Designing an antibody Fv against CyaY

The target is the iron-sulfur cluster assembly protein CyaY from Azotobacter vinelandii.

Target sequence: MSLTEARFHELIDDLQQNVEDVFEDSDLDVDLENSAGVLSVRFENGSQLILSRQEPLRQLWLAARSGGFHFDYDEAGGRWICDASGDSLGELLARVTLEQIGEELEFPEL

Starting Fv, with the heavy chain (HC) and light chain (LC) each numbered sequentially: VH: QVTLVESGGGVVQPGRSLRLSCAFSGFSLSTSAVGVGWIRQAPGKGLEWVAHIYWEDDKYYNPALKSRFTISRDNSKNTLYLQMNSLRAEDTAVYFCARIYWSNDFLFDYWGQGTTVTVSS VL: DIQMTQSPSFLSASVGDRVSITCKASQDIKRYVAWYQQKPGKAPKLLIYYASWLQSGVPDRFSGSGSGTDFTLTISSLQPEDFATYYCQQYYSTPWTFGQGTKLEIK

This is the structural model for those sequences.
Amino acid sequence: MSLTEARFHELIDDLQQNVEDVFEDSDLDVDLENSAGVLSVRFENGSQLILSRQEPLRQLWLAARSGGFHFDYDEAGGRWICDASGDSLGELLARVTLEQIGEELEFPEL
Amino acid sequence: QVTLVESGGGVVQPGRSLRLSCAFSGFSLSTSAVGVGWIRQAPGKGLEWVAHIYWEDDKYYNPALKSRFTISRDNSKNTLYLQMNSLRAEDTAVYFCARIYWSNDFLFDYWGQGTTVTVSS
Amino acid sequence: DIQMTQSPSFLSASVGDRVSITCKASQDIKRYVAWYQQKPGKAPKLLIYYASWLQSGVPDRFSGSGSGTDFTLTISSLQPEDFATYYCQQYYSTPWTFGQGTKLEIK
Repeated sequence: MSLTEARFHELIDDLQQNVEDVFEDSDLDVDLENSAGVLSVRFENGSQLILSRQEPLRQLWLAARSGGFHFDYDEAGGRWICDASGDSLGELLARVTLEQIGEELEFPEL
Repeated sequence: QVTLVESGGGVVQPGRSLRLSCAFSGFSLSTSAVGVGWIRQAPGKGLEWVAHIYWEDDKYYNPALKSRFTISRDNSKNTLYLQMNSLRAEDTAVYFCARIYWSNDFLFDYWGQGTTVTVSS
Repeated sequence: DIQMTQSPSFLSASVGDRVSITCKASQDIKRYVAWYQQKPGKAPKLLIYYASWLQSGVPDRFSGSGSGTDFTLTISSLQPEDFATYYCQQYYSTPWTFGQGTKLEIK
């Protein structure tokens, strides 16, 4: 089952906004930039998370210190699932944020 | 302009140690989503991943080499190091330094020309 | 460890030919395959990542395909500068491993 182009972008825009909201609602001093559909979260220690979209594959890509992760949207579950590990995007974001800055953040189901 | 230049290779006897250096420019390890690593190639053979290090000092090693090889860096000098202990004949190879970058899925996008290590009695 | 097996080990071809090189992984690695080109006395050059994405600056006569365990690098019209050794690499899990190489020689 494939997403339409319009729905794919809508889903990515929504997840990027949710991620921005989590960091904005935190006490963390982060620089958020969303440009050309790519969200960059830059932490005070200089490390980043980068969330980009790969439209031909209908995938979300996450770049973190520990590596690159690729997510397919699970229509039945309403969330993004890592194609290698089966982890949800929310679980992976929480894990890589803890690894990169030592902070425990909770992300909505993504 | 990204460049990487390896040095410190040479001829050494088995059981000895050697430290390789990689001076790089055009990027900094203080920038997130960047890494540098070592890949080696024995004469007439294929490529073998040795180790790499990310900006946050997270280090990854080929398990076959981990007991003898240590990767480290000095960000103030934009320099990567490979400490090689208890060298064996099978460690004879050209050692390449290469950059890891997020935009190509954390693969080795820029490579140095390599430095040759020869381990012989 | 994941083993990558390339075929053929040697390939002889003429300028203008279409050539294909295959790589087989010992387990499902999704699309986490890269291809490198190496000329004698030089460092490898990244050509393709994520099975089919062309690295910046690589000519579009190079293409990659496959998923799971079977992957192919194709050169659509061989040029003189394409005679080299080609390596596949998996980056699905550490240790990262390379195929043994395919040497492409001029006929």

All structures and binding outcomes here are computed predictions, not laboratory measurements.

How does predicted affinity change with glutamine in place of HC Ser32, threonine in place of LC Tyr50 and tyrosine in place of LC Trp53? It stays equally poor. Neither this variant nor the starting design settles into a reliable pose, so there are no contacts to compare. The start remains the running best.

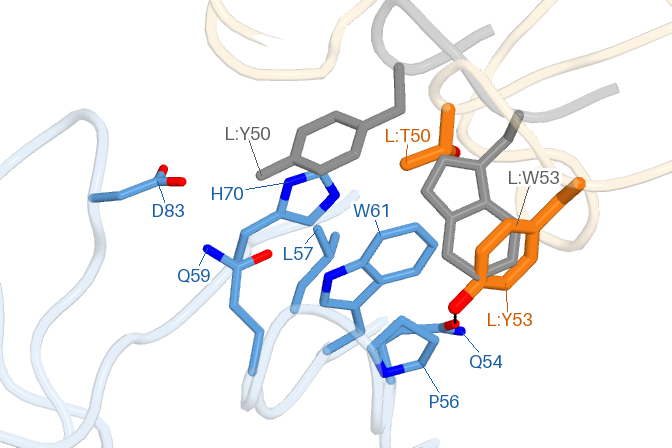
The LC Tyr50Thr and Trp53Tyr swaps near target Gln54, Leu57, Trp61 and His70, with old side chains gray, new ones orange and target residues blue. Throughout, dashed lines are the polar contacts of just the one model drawn; the discussion ignores those that don't recur across predictions.

If we introduce threonine in place of HC Tyr101, tyrosine in place of LC Trp53 and tyrosine in place of LC Thr94, should the binder improve? Yes, a large improvement is expected, and this becomes the running best. A defined pose emerges, with LC Tyr53 resting against target Gln54, Leu57 and Trp61, while the other two new residues make no lasting target contact. The smaller ring may fit this patch better, although the same swap does not rescue the previous variant, which lacks LC Tyr50.

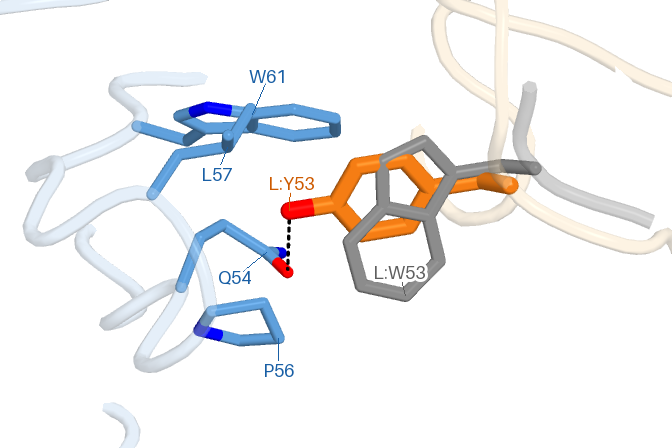
The LC Trp53Tyr swap beside target Gln54, Pro56, Leu57 and Trp61.

Suppose we put aspartate in place of HC Tyr54, valine in place of HC Glu56, histidine in place of HC Tyr60 and leucine in place of LC Tyr50. Is the binder poorer? Yes, it is predicted to be far poorer, with no dependable pose. In the running best, LC Tyr50 lies against target Leu57, Gln59, Trp61 and His70 and hydrogen-bonds to Gln59 and Asp83. Leucine has neither the ring nor the hydroxyl for that job. The three HC residues at most graze the target, making the LC swap the likeliest cause, though it is not tested alone.

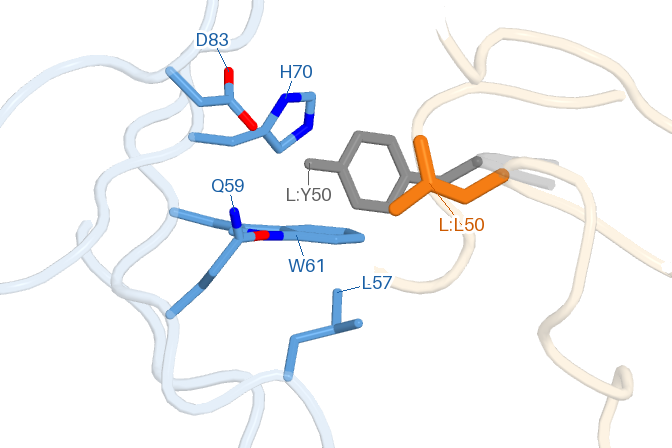
The LC Tyr50Leu swap among target Leu57, Gln59, Trp61, His70 and Asp83.

Could leucine in place of HC Thr31, alanine in place of HC Trp102, tryptophan in place of HC Asp105 and glutamine in place of LC Tyr32 boost binding? No, predicted binding drops sharply and the pose becomes uncertain. Before the swaps, HC Trp102 covers target Ile50 and Ala63, HC Asp105 hydrogen-bonds to target His70, and LC Tyr32 hydrogen-bonds to target His70 and Asp83. HC Thr31 only skims the surface. Losing hydrophobic cover and polar partners together plausibly explains the drop, but no single swap can be blamed.

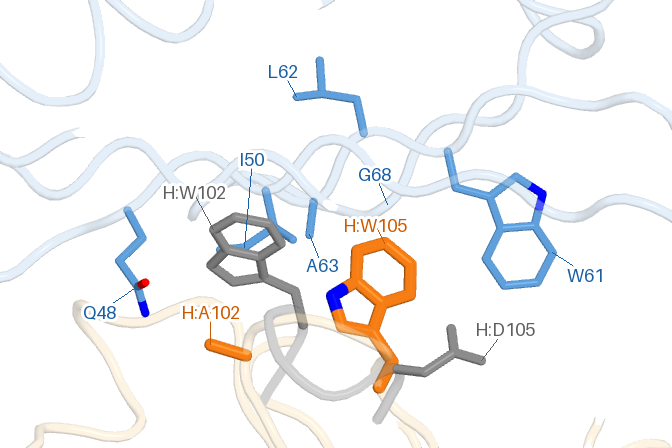
The HC Asp105Trp and Trp102Ala swaps, with the old binder laid onto the new pose, near target Ile50, Trp61 and Ala63.

Should the combination of glycine in place of HC Asp57, glutamine in place of HC Ser103 and threonine in place of LC Tyr94 be avoided? Not necessarily; it is predicted to be neutral, and the running best stands. None of these positions holds a steady target contact before or after, which fits the result, although contacts shift around HC Ser32 and Trp55.

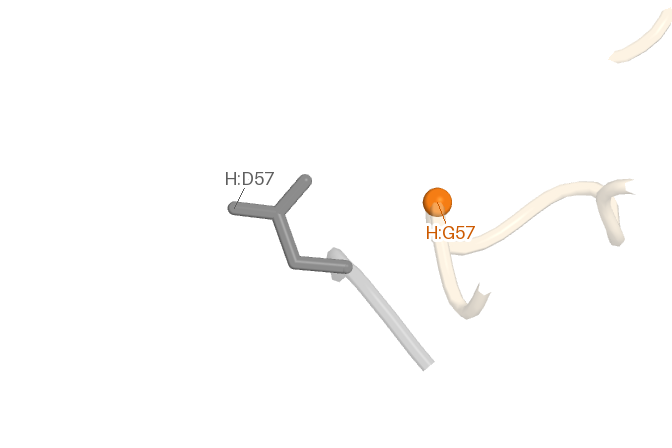
The HC Asp57Gly swap, with no target residue close enough to draw.

What happens to predicted affinity with aspartate in place of HC Thr31, leucine in place of HC His52, tyrosine in place of HC Thr101 and threonine in place of LC Tyr94? It rises, and all four swaps enter the running best. HC Asp31 hydrogen-bonds to target Gln48, which threonine only brushes, while the other three make no stable target contact. Elsewhere, HC Tyr54 gains a hydrogen bond to the backbone of target Ala64 and packing against Arg65, while HC Asp58 loses its packing there. The new bonds may help, but the credit cannot be divided. HC 101 and LC 94 are back to their starting residues, so their earlier swaps are dispensable here.

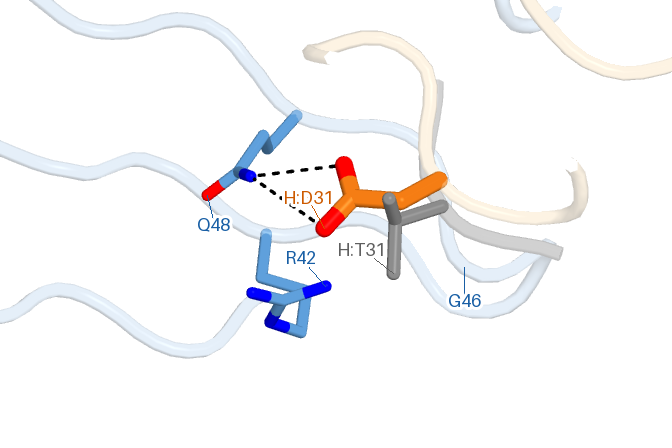
The HC Thr31Asp swap near target Arg42, Gly46 and Gln48.

If we introduce phenylalanine in place of LC Tyr53, should we expect improvement? No, expect no meaningful change, and tyrosine stays. Both rings meet target Gln54, Leu57 and Trp61, while contacts elsewhere are both gained and lost. This lone swap suggests that the hydroxyl adds little.

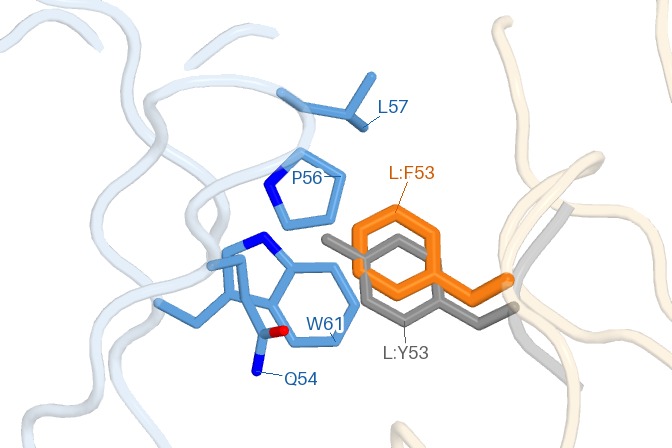
The LC Tyr53Phe swap beside target Gln54, Pro56, Leu57 and Trp61.

Suppose tyrosine sits in place of HC Trp55. Does the binder become poorer? No, it is predicted to be about as good, and the running best is unchanged. Either ring lies against target Ser47 and Arg65. Tyrosine adds a hydrogen bond to Ser47 without a net gain, perhaps because such a bond must displace bonds to water.

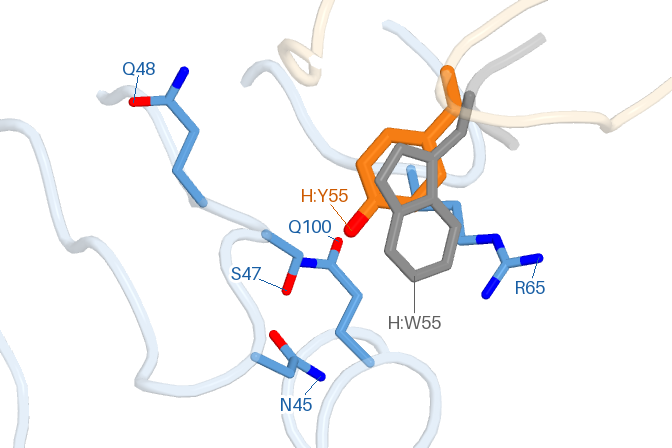
The HC Trp55Tyr swap near target Asn45, Ser47, Gln48 and Arg65.

Could valine in place of HC Trp102, leucine in place of HC Phe106 and arginine in place of LC Lys30 strengthen binding? No, modelled binding is far weaker, with no trustworthy pose. In the running best, HC Trp102 rests on target Ile50, and HC Phe106 on target Ala63, Gly67 and Gly68, whereas LC Lys30 hardly reaches target Asp83. Alanine and glycine leave backbone exposed for a broad ring to cover, and smaller branched side chains may fall short. The two HC swaps are therefore the stronger suspects, though neither is isolated.

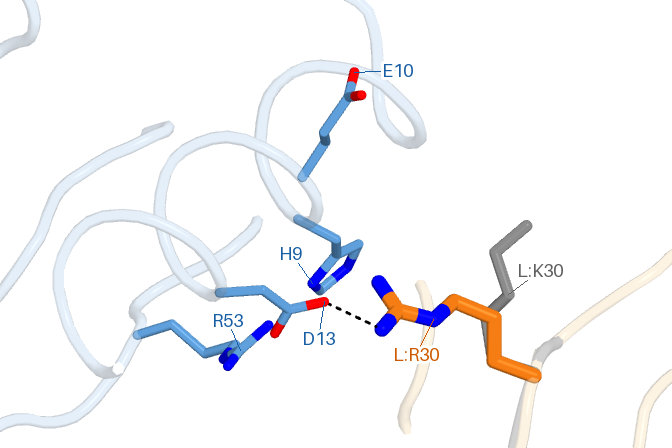
The LC Lys30Arg swap, with the old binder laid onto the new pose, near target His9, Glu10, Asp13 and Arg53.

Should threonine in place of HC Asp31, together with valine in place of HC Ala33, be avoided? Not necessarily; predicted binding stays level, and the pair is not kept. Valine's extra methyl groups turn a glancing touch on target Ile50 into hydrophobic packing, while threonine gives up the hydrogen bond to target Gln48. The gain and loss may cancel.

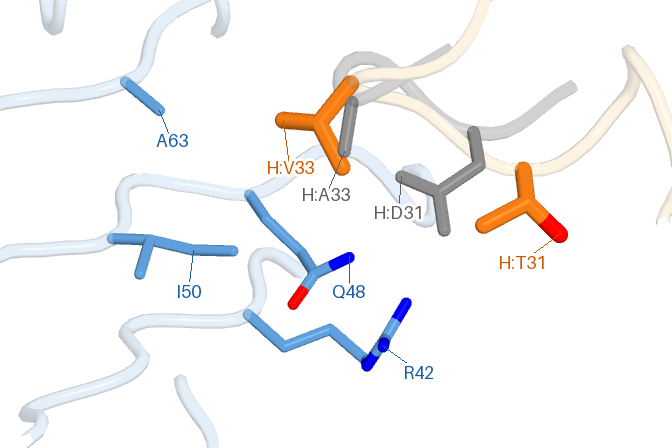
The HC Ala33Val and Asp31Thr swaps near target Arg42, Gln48, Ile50 and Ala63.

How does predicted affinity respond to threonine in place of HC Asp31, valine in place of HC Ala33 and glutamine in place of HC Ser103? It rises, making this the running best. The bond to target Gln48 is again traded for packing on Ile50. Only HC Gln103 separates this variant from the previous one, so it appears to tip the balance here, although it also belongs to an earlier neutral combination. Neither it nor serine steadily touches the target, so the contacts do not explain the gain.

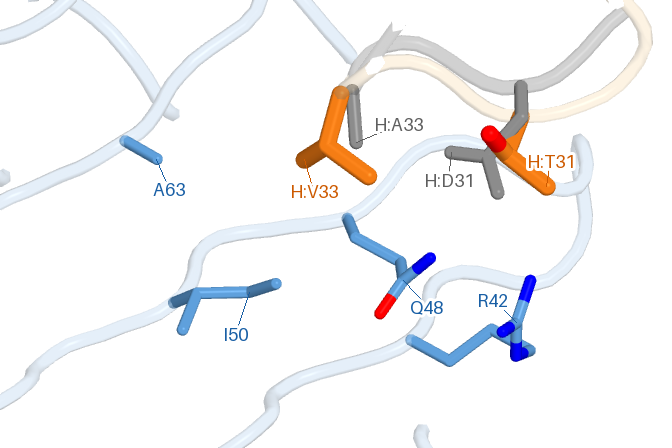
The HC Ala33Val and Asp31Thr swaps of this variant, with target Arg42, Gln48, Ile50 and Ala63.

If we introduce lysine in place of LC Arg31, should the binder improve? No, expect a large decline, so arginine stays. It leans on target Leu57, whereas lysine finds no lasting contact. Packing is also lost between HC Trp102 and target Ala63, LC Tyr32 and target Asp83, and LC Tyr53 and target Gln54, despite new HC contacts with target Arg42 and Gln48. Since the charge is unchanged, arginine's reach and flat guanidinium group are probably what matter.

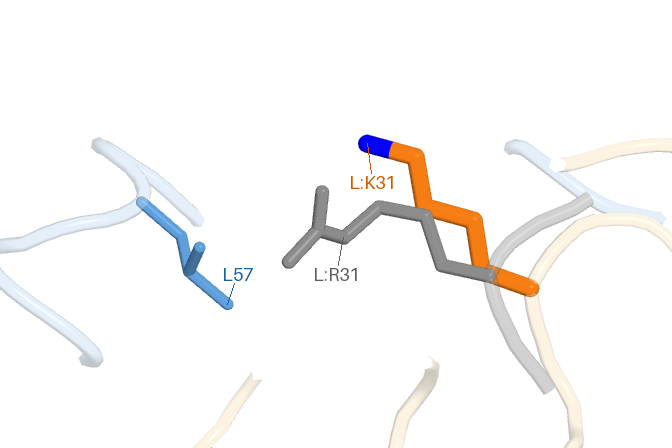
The LC Arg31Lys swap beside target Leu57.

Suppose we put asparagine in place of HC Ser32, alanine in place of HC Val33 and threonine in place of HC Tyr101. Is this a poorer binder? Yes, it is predicted to be poorer, and the running best stands. HC Asn32 keeps serine's contacts and adds one with target Arg65, and HC 101 still has no steady contact. HC Ala33, however, scarcely reaches target Ile50, and packing on target Ala63 and Pro56 is lost elsewhere. Thinner hydrophobic contact is a plausible cause, though the three swaps come together.

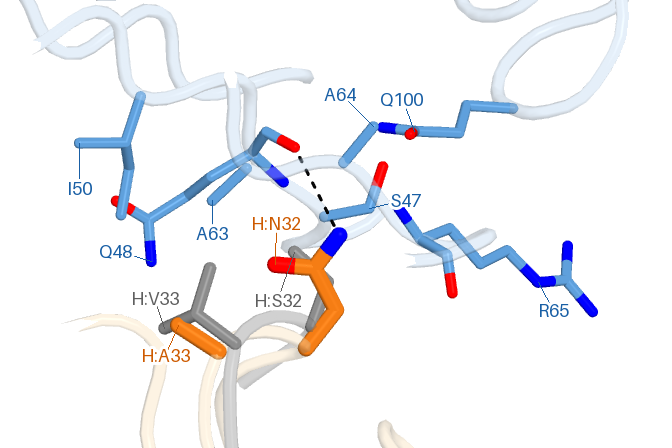
The HC Ser32Asn and Val33Ala swaps near target Ser47, Gln48, Ile50, Ala63 and Arg65.

Could histidine in place of HC Leu52, phenylalanine in place of HC Trp55 and threonine in place of HC Tyr101 boost binding? No, binding is expected to stay level, and the swaps are not kept. HC Phe55 only brushes target Asn45, Gly46 and Ser47, where tryptophan sits against Ser47 and Arg65, and the other two positions have no stable contact. HC Tyr54 loses its hold on target Ala64 and Arg65, but new contacts from HC Thr31, Ser32 and Val33 may compensate.

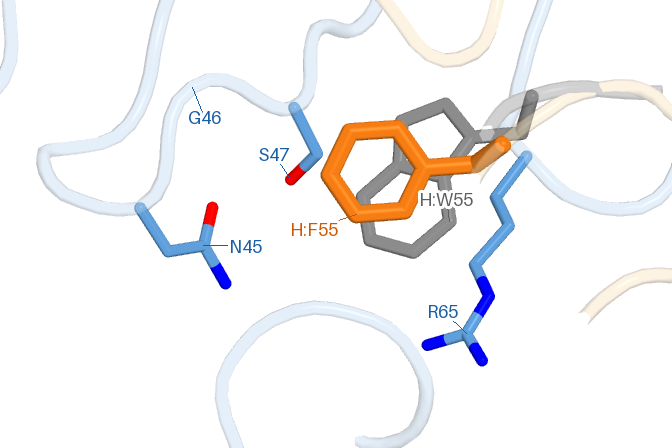
The HC Trp55Phe swap near target Asn45, Gly46, Ser47 and Arg65.

The overall best is the eleventh variant, which has a confidently modelled interface and is predicted to bind far better than the start. It carries valine in place of HC Ala33, leucine in place of HC His52, glutamine in place of HC Ser103 and tyrosine in place of LC Trp53.

Final sequence: VH: QVTLVESGGGVVQPGRSLRLSCAFSGFSLSTSVVGVGWIRQAPGKGLEWVALIYWEDDKYYNPALKSRFTISRDNSKNTLYLQMNSLRAEDTAVYFCARIYWQNDFLFDYWGQGTTVTVSS VL: DIQMTQSPSFLSASVGDRVSITCKASQDIKRYVAWYQQKPGKAPKLLIYYASYLQSGVPDRFSGSGSGTDFTLTISSLQPEDFATYYCQQYYSTPWTFGQGTKLEIK

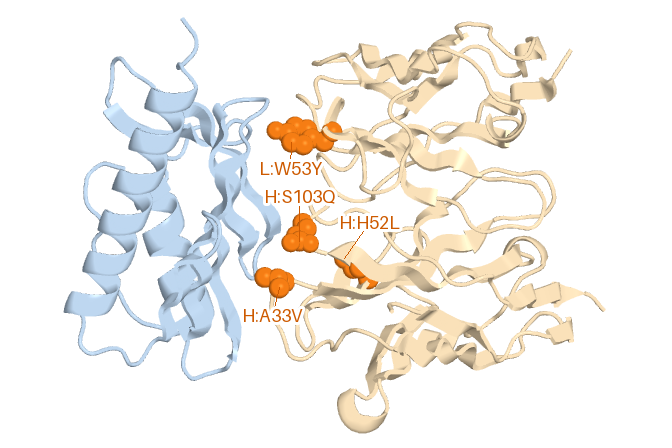
The final complex, with the target pale blue, the binder pale orange and side chains that differ from the start as orange spheres.

Against CyaY, the predictions favor aromatic rings laid across the target's strands and neighboring loops, supported by polar bonds. LC Tyr32 and Tyr50 combine packing with hydrogen bonds around target Gln59, His70 and Asp83. LC 53 suits tyrosine or phenylalanine against target Leu57 and Trp61, which LC Arg31 and Tyr49 respectively also contact. HC Val33, Trp102 and Phe106 supply hydrophobic bulk over target Ile50, Ala63, Gly67 and Gly68. HC Asp105 hydrogen-bonds to target His70, HC Asp58 forms a salt bridge with target Arg65, and HC Ser32 and Tyr54 bond to the target backbone. HC 55 tolerates both alternative rings tried.

The predictions most clearly disfavor lysine at LC 31. They also weigh against combinations that remove the rings at LC 32, LC 50, HC 102 or HC 106, put a bulky residue at HC 105, or shrink HC Val33, although those warnings rest on swaps made together.